Mutations in a nanobody designed against a plasmid stabilization protein

The target was a plasmid stabilization protein from Campylobacterales.

Target sequence: MLYKLIVQKKVMKFINKRTPKDKQNIDTKLKLLKSNPYPNNSLDIKKLTHSPFYRPRINNYRFIYEIIDEELVILMVDGDNRGDVY

Starting nanobody, numbered sequentially along the chain: EVQLVESGGGLVQPGGSLTLSCAASGFTFPPSYAAWYRQAPGKKRELVAYIFSDDDIFYMKSVKGRFTISRDNAKNSVYLQMNSLRAEDTAVYYCAAFTGWWIYFYWGQGTLVTVSS

Predicted structure:
Amino acid sequence: MLYKLIVQKKVMKFINKRTPKDKQNIDTKLKLLKSNPYPNNSLDIKKLTHSPFYRPRINNYRFIYEIIDEELVILMVDGDNRGDVY
Amino acid sequence: EVQLVESGGGLVQPGGSLTLSCAASGFTFPPSYAAWYRQAPGKKRELVAYIFSDDDIFYMKSVKGRFTISRDNAKNSVYLQMNSLRAEDTAVYYCAAFTGWWIYFYWGQGTLVTVSS
């Protein structure tokens, strides 16, 4: 079962500013997410409490998404480079 | 403290219209993400629509073309204009906001919309 990935414009802009190597790694991880957006061993995915959101570990980046099962959609609503700041 | 307070729910006939309002306080407006969710009896809470701080908007297919989400930053408010209402739109509608990194996601307490003859 494949989910359709919809990426908010601000998140897409963030991804497009990454190096080609990082963009390739992000793309690879997003393909895994489209196959199974729920917590699993291939991605370190955390469910954020008291919210509809999930957070996968993709390099040093923090992405946040919601799963819309009724439409088989993953909606990526935030993404940022945490850097070394807590 | 953050508060989200919904209003505007009520009883309406099929084909009718309602405007829901969500008054927000306790954080800097606009939030990164503001949304309306709804929960019908016996069903899971589902997304209806959201609006990002840059005005990017998403609608579920079931409401697209009938519902309009908007935000008034000066009034710290988010709105849902609901037109062409159907019985299946009956639900408790919840306002939600996500304020950014170091994140808290906030829910309102809900406002009931009943669409019935």

All structures and effects on binding described here came from computation, not from measurement.

1. The first design changed the binder's S to N at position 53, a CDR2 site with no steady target contact. With this mutation present, the binder's hold was predicted to stay about the same, and the starting design was retained. N53 also made no lasting contact, while binder W101 lost its hydrogen bond to target D80.

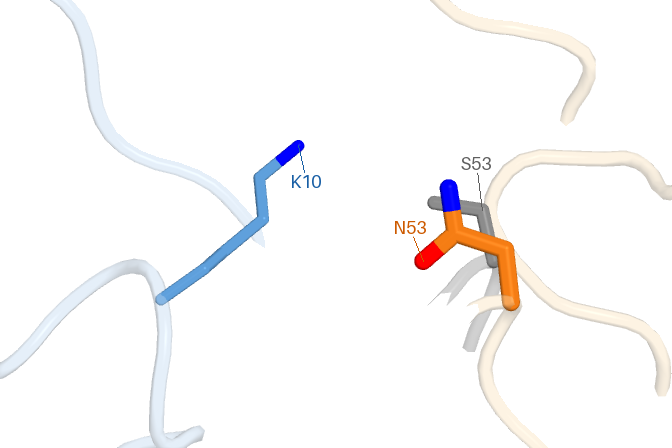
S to N at position 53 beside target K10, with the old side chain gray, the new one orange and the target blue. Dashes in these pictures mark polar contacts in a single prediction; the description keeps to bonds found in a majority of the models.

2. This design combined Y to K at position 33, F to I at 58 and F to R at 105. Y33 had touched target F53, V77 and E66; F58, target I68 and L75; and F105, target S51, P52 and F53. The variant was predicted to perform far worse than the starting design. It could not be placed reliably on the target, perhaps because three packing rings had gone at once.

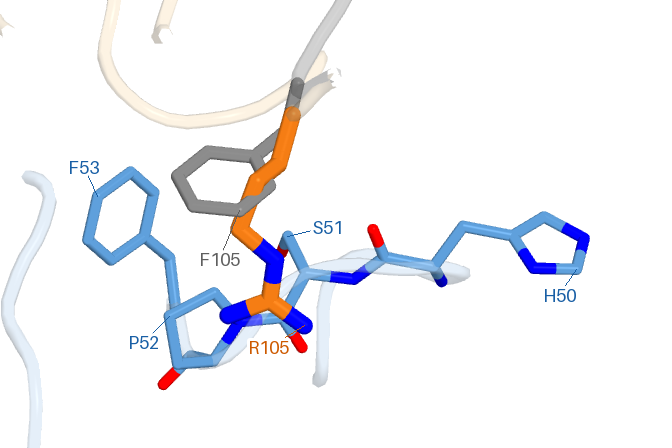
F to R at position 105, laid onto the earlier pose, with target H50, S51, P52 and F53.

3. G to R at position 100 replaced a CDR3 residue with no steady contact. Relative to the starting design, the mutation seemed to favor modelled complex formation, and it was carried forward. R100 packed against target D78 and D80 and formed salt bridges with both. Matching this acidic patch with a positive charge probably outweighed the loss of binder W101's hydrogen bond to D80.

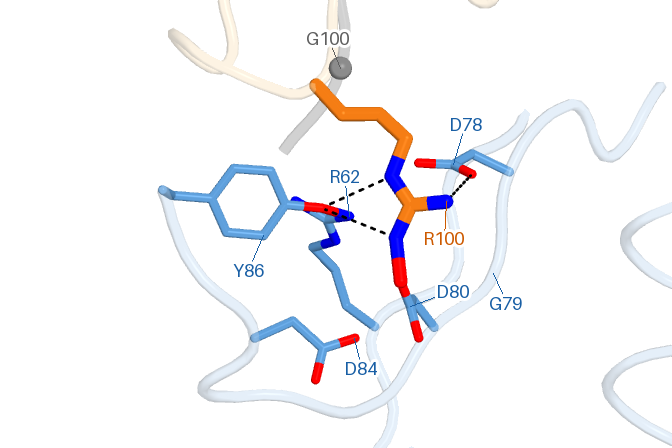
G to R at position 100, with target R62, D78, D80 and their neighbors.

4. F to M at position 105 replaced the CDR3 ring lying against target S51, P52 and F53. With methionine there, the predicted hold loosened greatly compared with the best design so far. No dependable pose emerged, suggesting that a flexible chain could not substitute for the rigid ring.

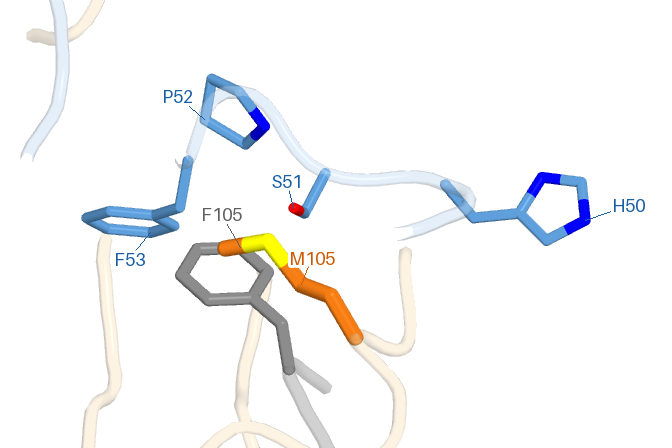
F to M at position 105, with target H50 to F53.

5. F to L at position 105 altered the same contact with target S51 to F53. This variant was predicted to perform far worse than design 3, and its placement was also uncertain. Since leucine is hydrophobic too, the target loop probably required the flat shape of phenylalanine.

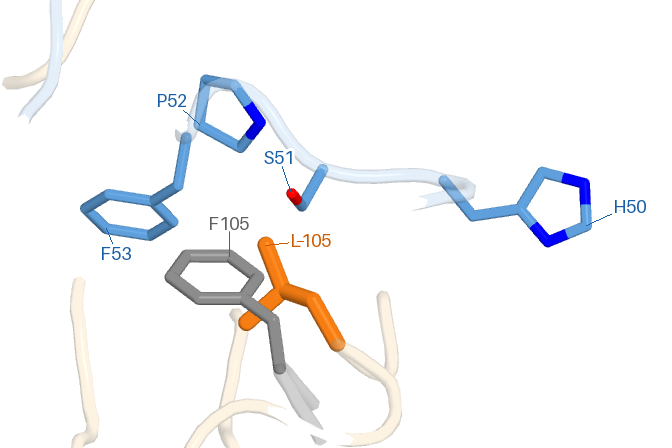
F to L at position 105, with target H50 to F53.

6. D to E at position 54 lengthened a CDR2 residue that had hydrogen-bonded to target Q8 and touched K10. Relative to design 3, it seemed to favor computed complex formation and was kept. E54 had no steady contact, so the gain lacked a direct explanation. Among nearby rearrangements, binder Y50 replaced Y33 against target F53, and binder F58 reached target I6.

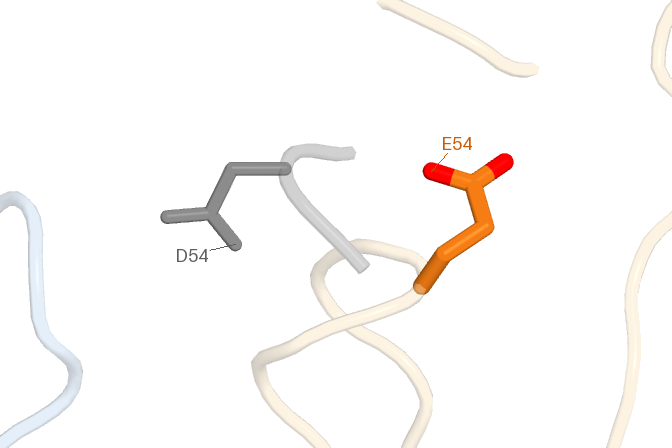
D to E at position 54, with the old binder laid onto the new pose.

7. This design made D to L at position 56, R to N at 100 and W to Y at 102. D56 had hydrogen-bonded to target Q8 and K9, R100 had paired with target D78 and D80, and W102 had touched target Y86. With these mutations, the hold was predicted to be much looser than in design 6. No reliable pose was found, possibly because two polar anchors were removed together.

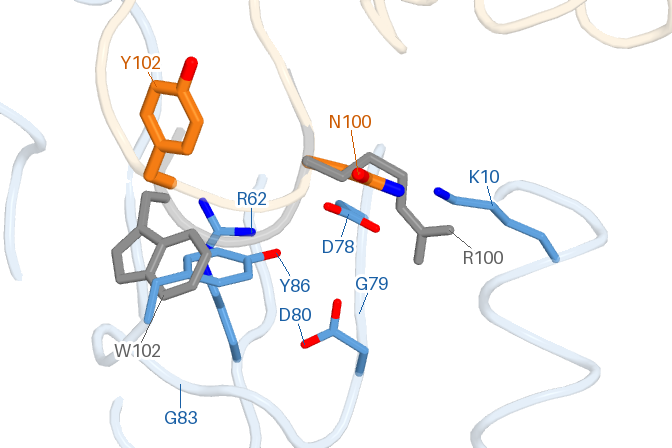
R to N at position 100 and W to Y at 102, with target residues including D78, D80 and Y86.

8. The mutations were F to D at position 52, D to G at 55, and W to S at both 101 and 102. On the target, F52 had contacted Q8 and V77, and the others K9, D80 and Y86, respectively. The variant was predicted to perform on par with design 6, which was retained. In a shifted pose, D52 met target K10 and the other three made no steady contact, suggesting that neither tryptophan was essential.

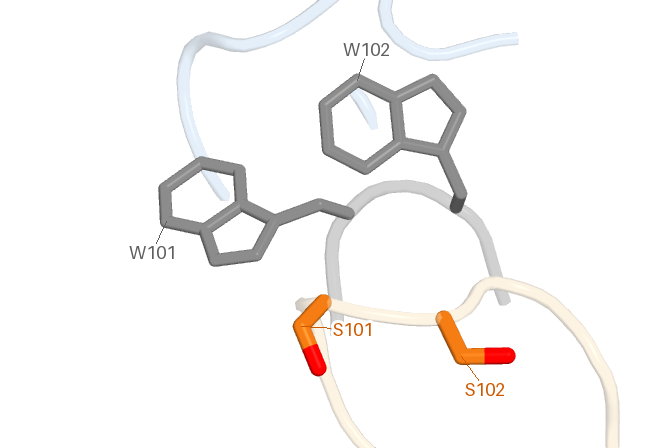
W to S at positions 101 and 102, with the old binder laid onto the new pose.

9. Next came Y to F at position 50, F to Y at 58, F to I at 98 and R to I at 100. The three rings had covered target I6, F53, I68, L75 and V77, Y50 had bonded to target E66, and R100 had held the acidic patch. Relative to design 6, the set seemed strongly to disfavor modelled complex formation. Y58 gained a hydrogen bond to target E71, but the E66 bond and both salt bridges vanished, probably a greater cost.

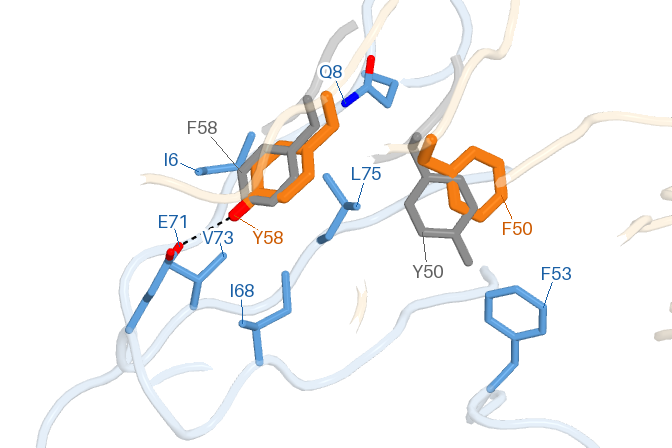
F to Y at position 58 and Y to F at 50, with target residues including F53, I68, E71 and L75.

10. This design joined F to Q at position 52, F to W at 58, W to I at 102 and F to Y at 105. The old residues had touched, in order, target Q8 and V77; I6, I68 and L75; Y86; and S51 to F53. With all four present, the predicted hold was far looser than in design 6. I102 found target L48, F53 and I64, but W58 lost target I6 and Y105 left target P52 and F53. That lost packing may have contributed.

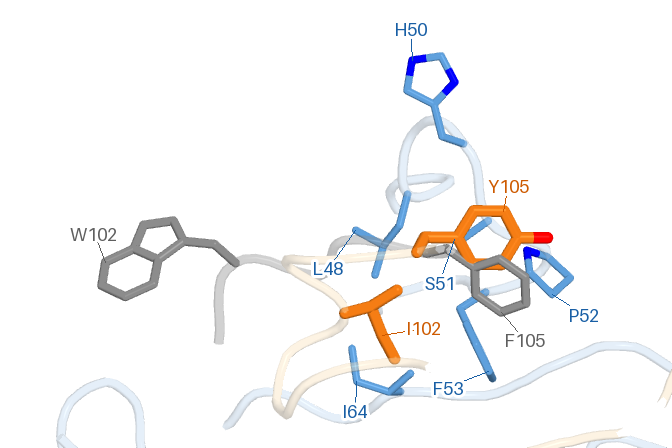
W to I at position 102 and F to Y at 105, the old binder laid onto the new pose, with target L48, H50 to F53 and I64.

11. D to S at position 55, D to Y at 56 and R to N at 100 replaced two partners of the target's Q8 and K9 segment and the partner of its acidic patch. The variant was predicted to perform far worse than design 6. The pose moved, Y56 rested on target K10, and S55 and N100 had no steady contact, again implicating the polar anchors without separating them.

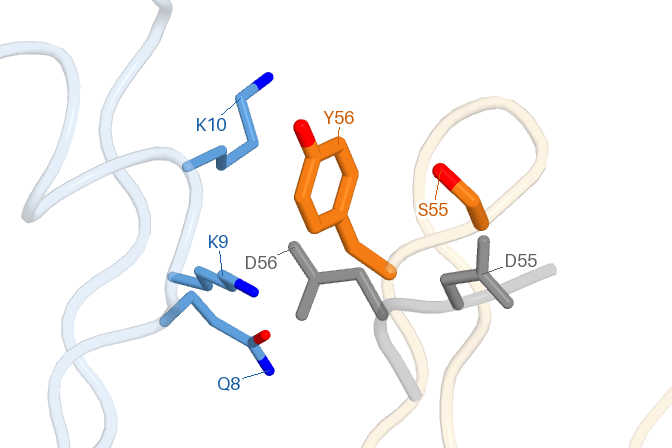
D to Y at position 56 and D to S at 55, with target Q8, K9 and K10.

12. The mutations were F to D at position 52, I to T at 57, W to T at 102 and I to E at 103. F52 had touched target Q8 and V77, and W102 target Y86, while I103 had grazed target L48 and I57 had no steady partner. Relative to design 6, the set seemed to favor computed complex formation and was carried forward. In a shifted pose, D52 met target K10 and E103 formed salt bridges with target R55 and R62. Charge pairing was a plausible cause, though no mutation was tested alone.

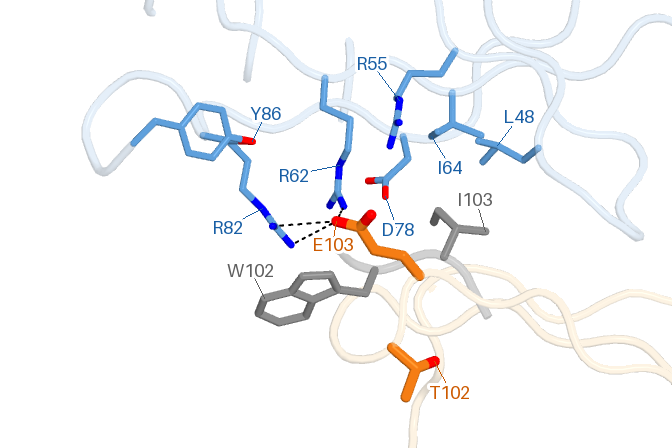
W to T at position 102 and I to E at 103, with target residues including L48, R55, R62 and Y86.

13. Y to W at position 33 enlarged a CDR1 residue that had lain against target F53 and V77 and hydrogen-bonded to E66. With tryptophan present, the predicted hold loosened greatly compared with design 12. W33 kept the packing but lost the bond. Its bulk, or the lack of a replacement bond, may have been responsible.

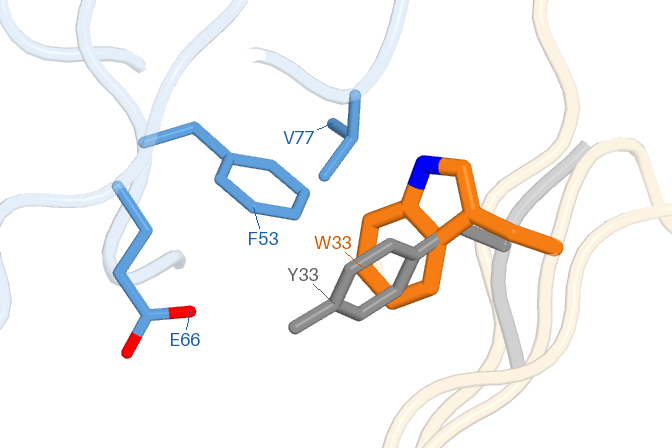
Y to W at position 33, with target F53, E66 and V77.

14. This design made Y to H at position 33, A to M at 34 and Y to D at 104. Only Y33 had steady contacts, with target F53, V77 and E66. The variant was predicted to perform better than design 12 and became the best design so far. H33 bonded to the backbone of target V77 and touched D78, while binder Y50 took over the bond to target E66. The smaller ring may have allowed this exchange, although M34 and D104 could have acted indirectly.

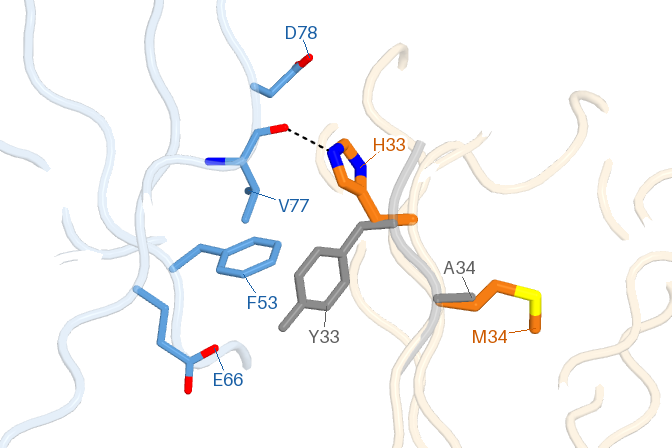
Y to H at position 33 and A to M at 34, with target F53, E66, V77 and D78.

15. F to N at position 29 changed a CDR1 residue without steady contact. Relative to design 14, it seemed to leave modelled complex formation unaffected and was not kept. N29 likewise stayed off the target. Elsewhere, a salt bridge from binder E54 to target K13 perhaps offset contacts lost by binder Y50.

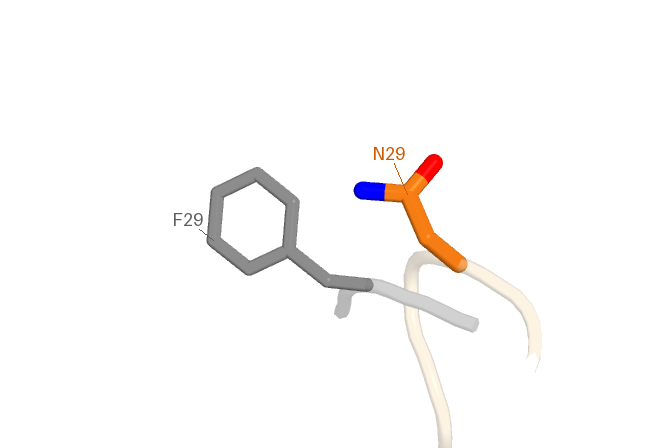
F to N at position 29, with no target residue close enough to draw.

16. Next were S to A at position 53, D to E at 56, F to N at 98 and F to Y at 105. On the target, S53 had grazed K10, D56 had bonded to Q8 and K9, F98 had touched L48 and F53, and F105 had covered S51 to F53. With these mutations, the predicted hold was far looser than in design 14. E56 and Y105 kept their partners, but N98 had none and binder Y50 left target F53 and E66, pointing to lost central packing as a likely cause.

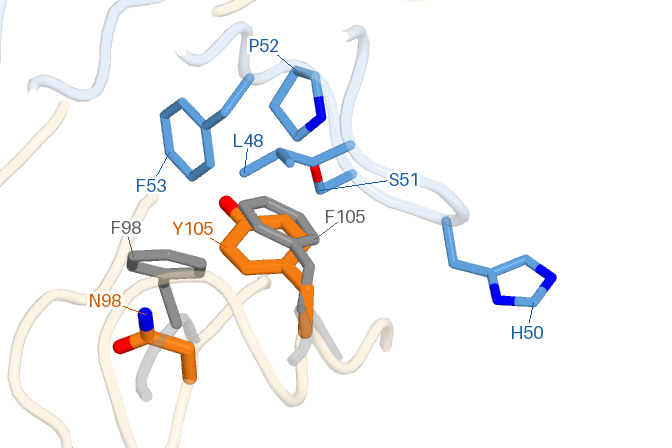
F to Y at position 105 and F to N at 98, with target L48 and H50 to F53.

17. P to D at position 31 replaced another CDR1 residue with no lasting contact. The variant was predicted to perform on par with design 14, which was retained. D31 found no partner either, which probably explained the lack of effect.

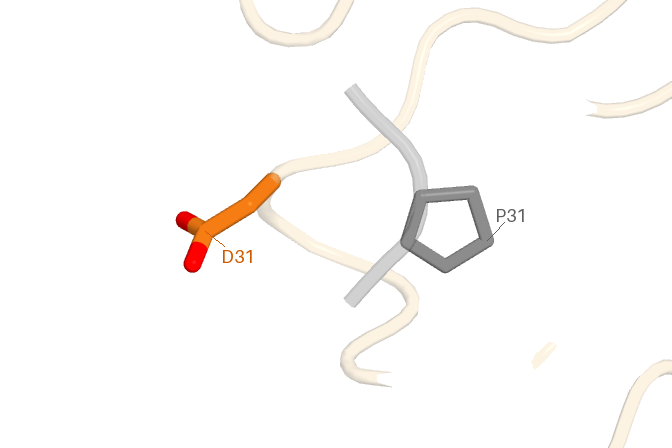
P to D at position 31, with the old binder laid onto the new pose.

18. S to D at position 53 changed a residue that only brushed target K10. Relative to design 14, it seemed to leave computed complex formation unaffected and was not kept. Binder D53 and E54 formed salt bridges with target K10 and K13, respectively, which may have barely repaid the cost of taking those charges out of water.

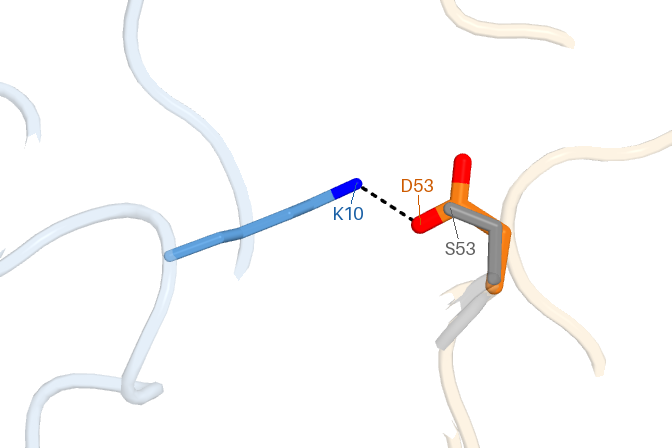
S to D at position 53, with target K10.

Design 14 was the best overall, with a confidently modelled interface and far better predicted binding than the start. Its new residues were H33, M34, D52, E54, T57, R100, T102, E103 and D104.

Final sequence: EVQLVESGGGLVQPGGSLTLSCAASGFTFPPSHMAWYRQAPGKKRELVAYIDSEDDTFYMKSVKGRFTISRDNAKNSVYLQMNSLRAEDTAVYYCAAFTRWTEDFYWGQGTLVTVSS

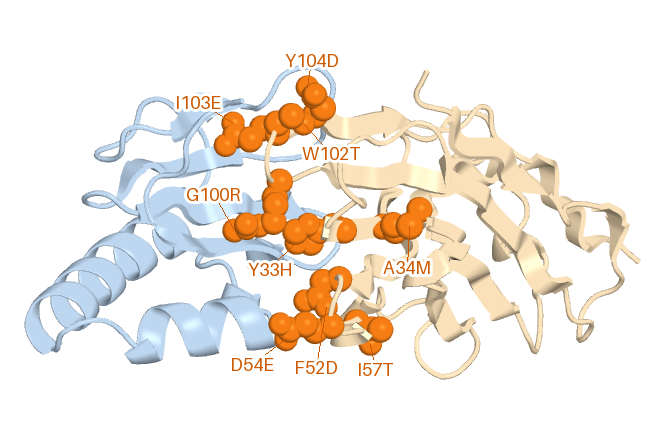
The final complex, with the target pale blue, the binder pale orange and side chains that differ from the start as orange spheres.

The predictions favored a binder with an aromatic center: F105 on the target's S51 to F53 loop, F98 on target L48 and F53, Y50 on target F53, L75 and V77, and F58 on target I6, I68 and L75. Binder Y37 and Y50 supplied hydrogen bonds to target E66. Around this center, they favored a positive residue at position 100 for target D78 and D80. On evidence from combined mutations only, they also favored an acid at 103 for target R55 and R62, aspartate at 56 for target Q8 and K9, and a compact hydrogen-bonding ring at 33. They disfavored nonaromatic residues at 105, tryptophan at 33, and every combination that removed F98 or R100, while extra acids at 31 or 53 brought no predicted gain.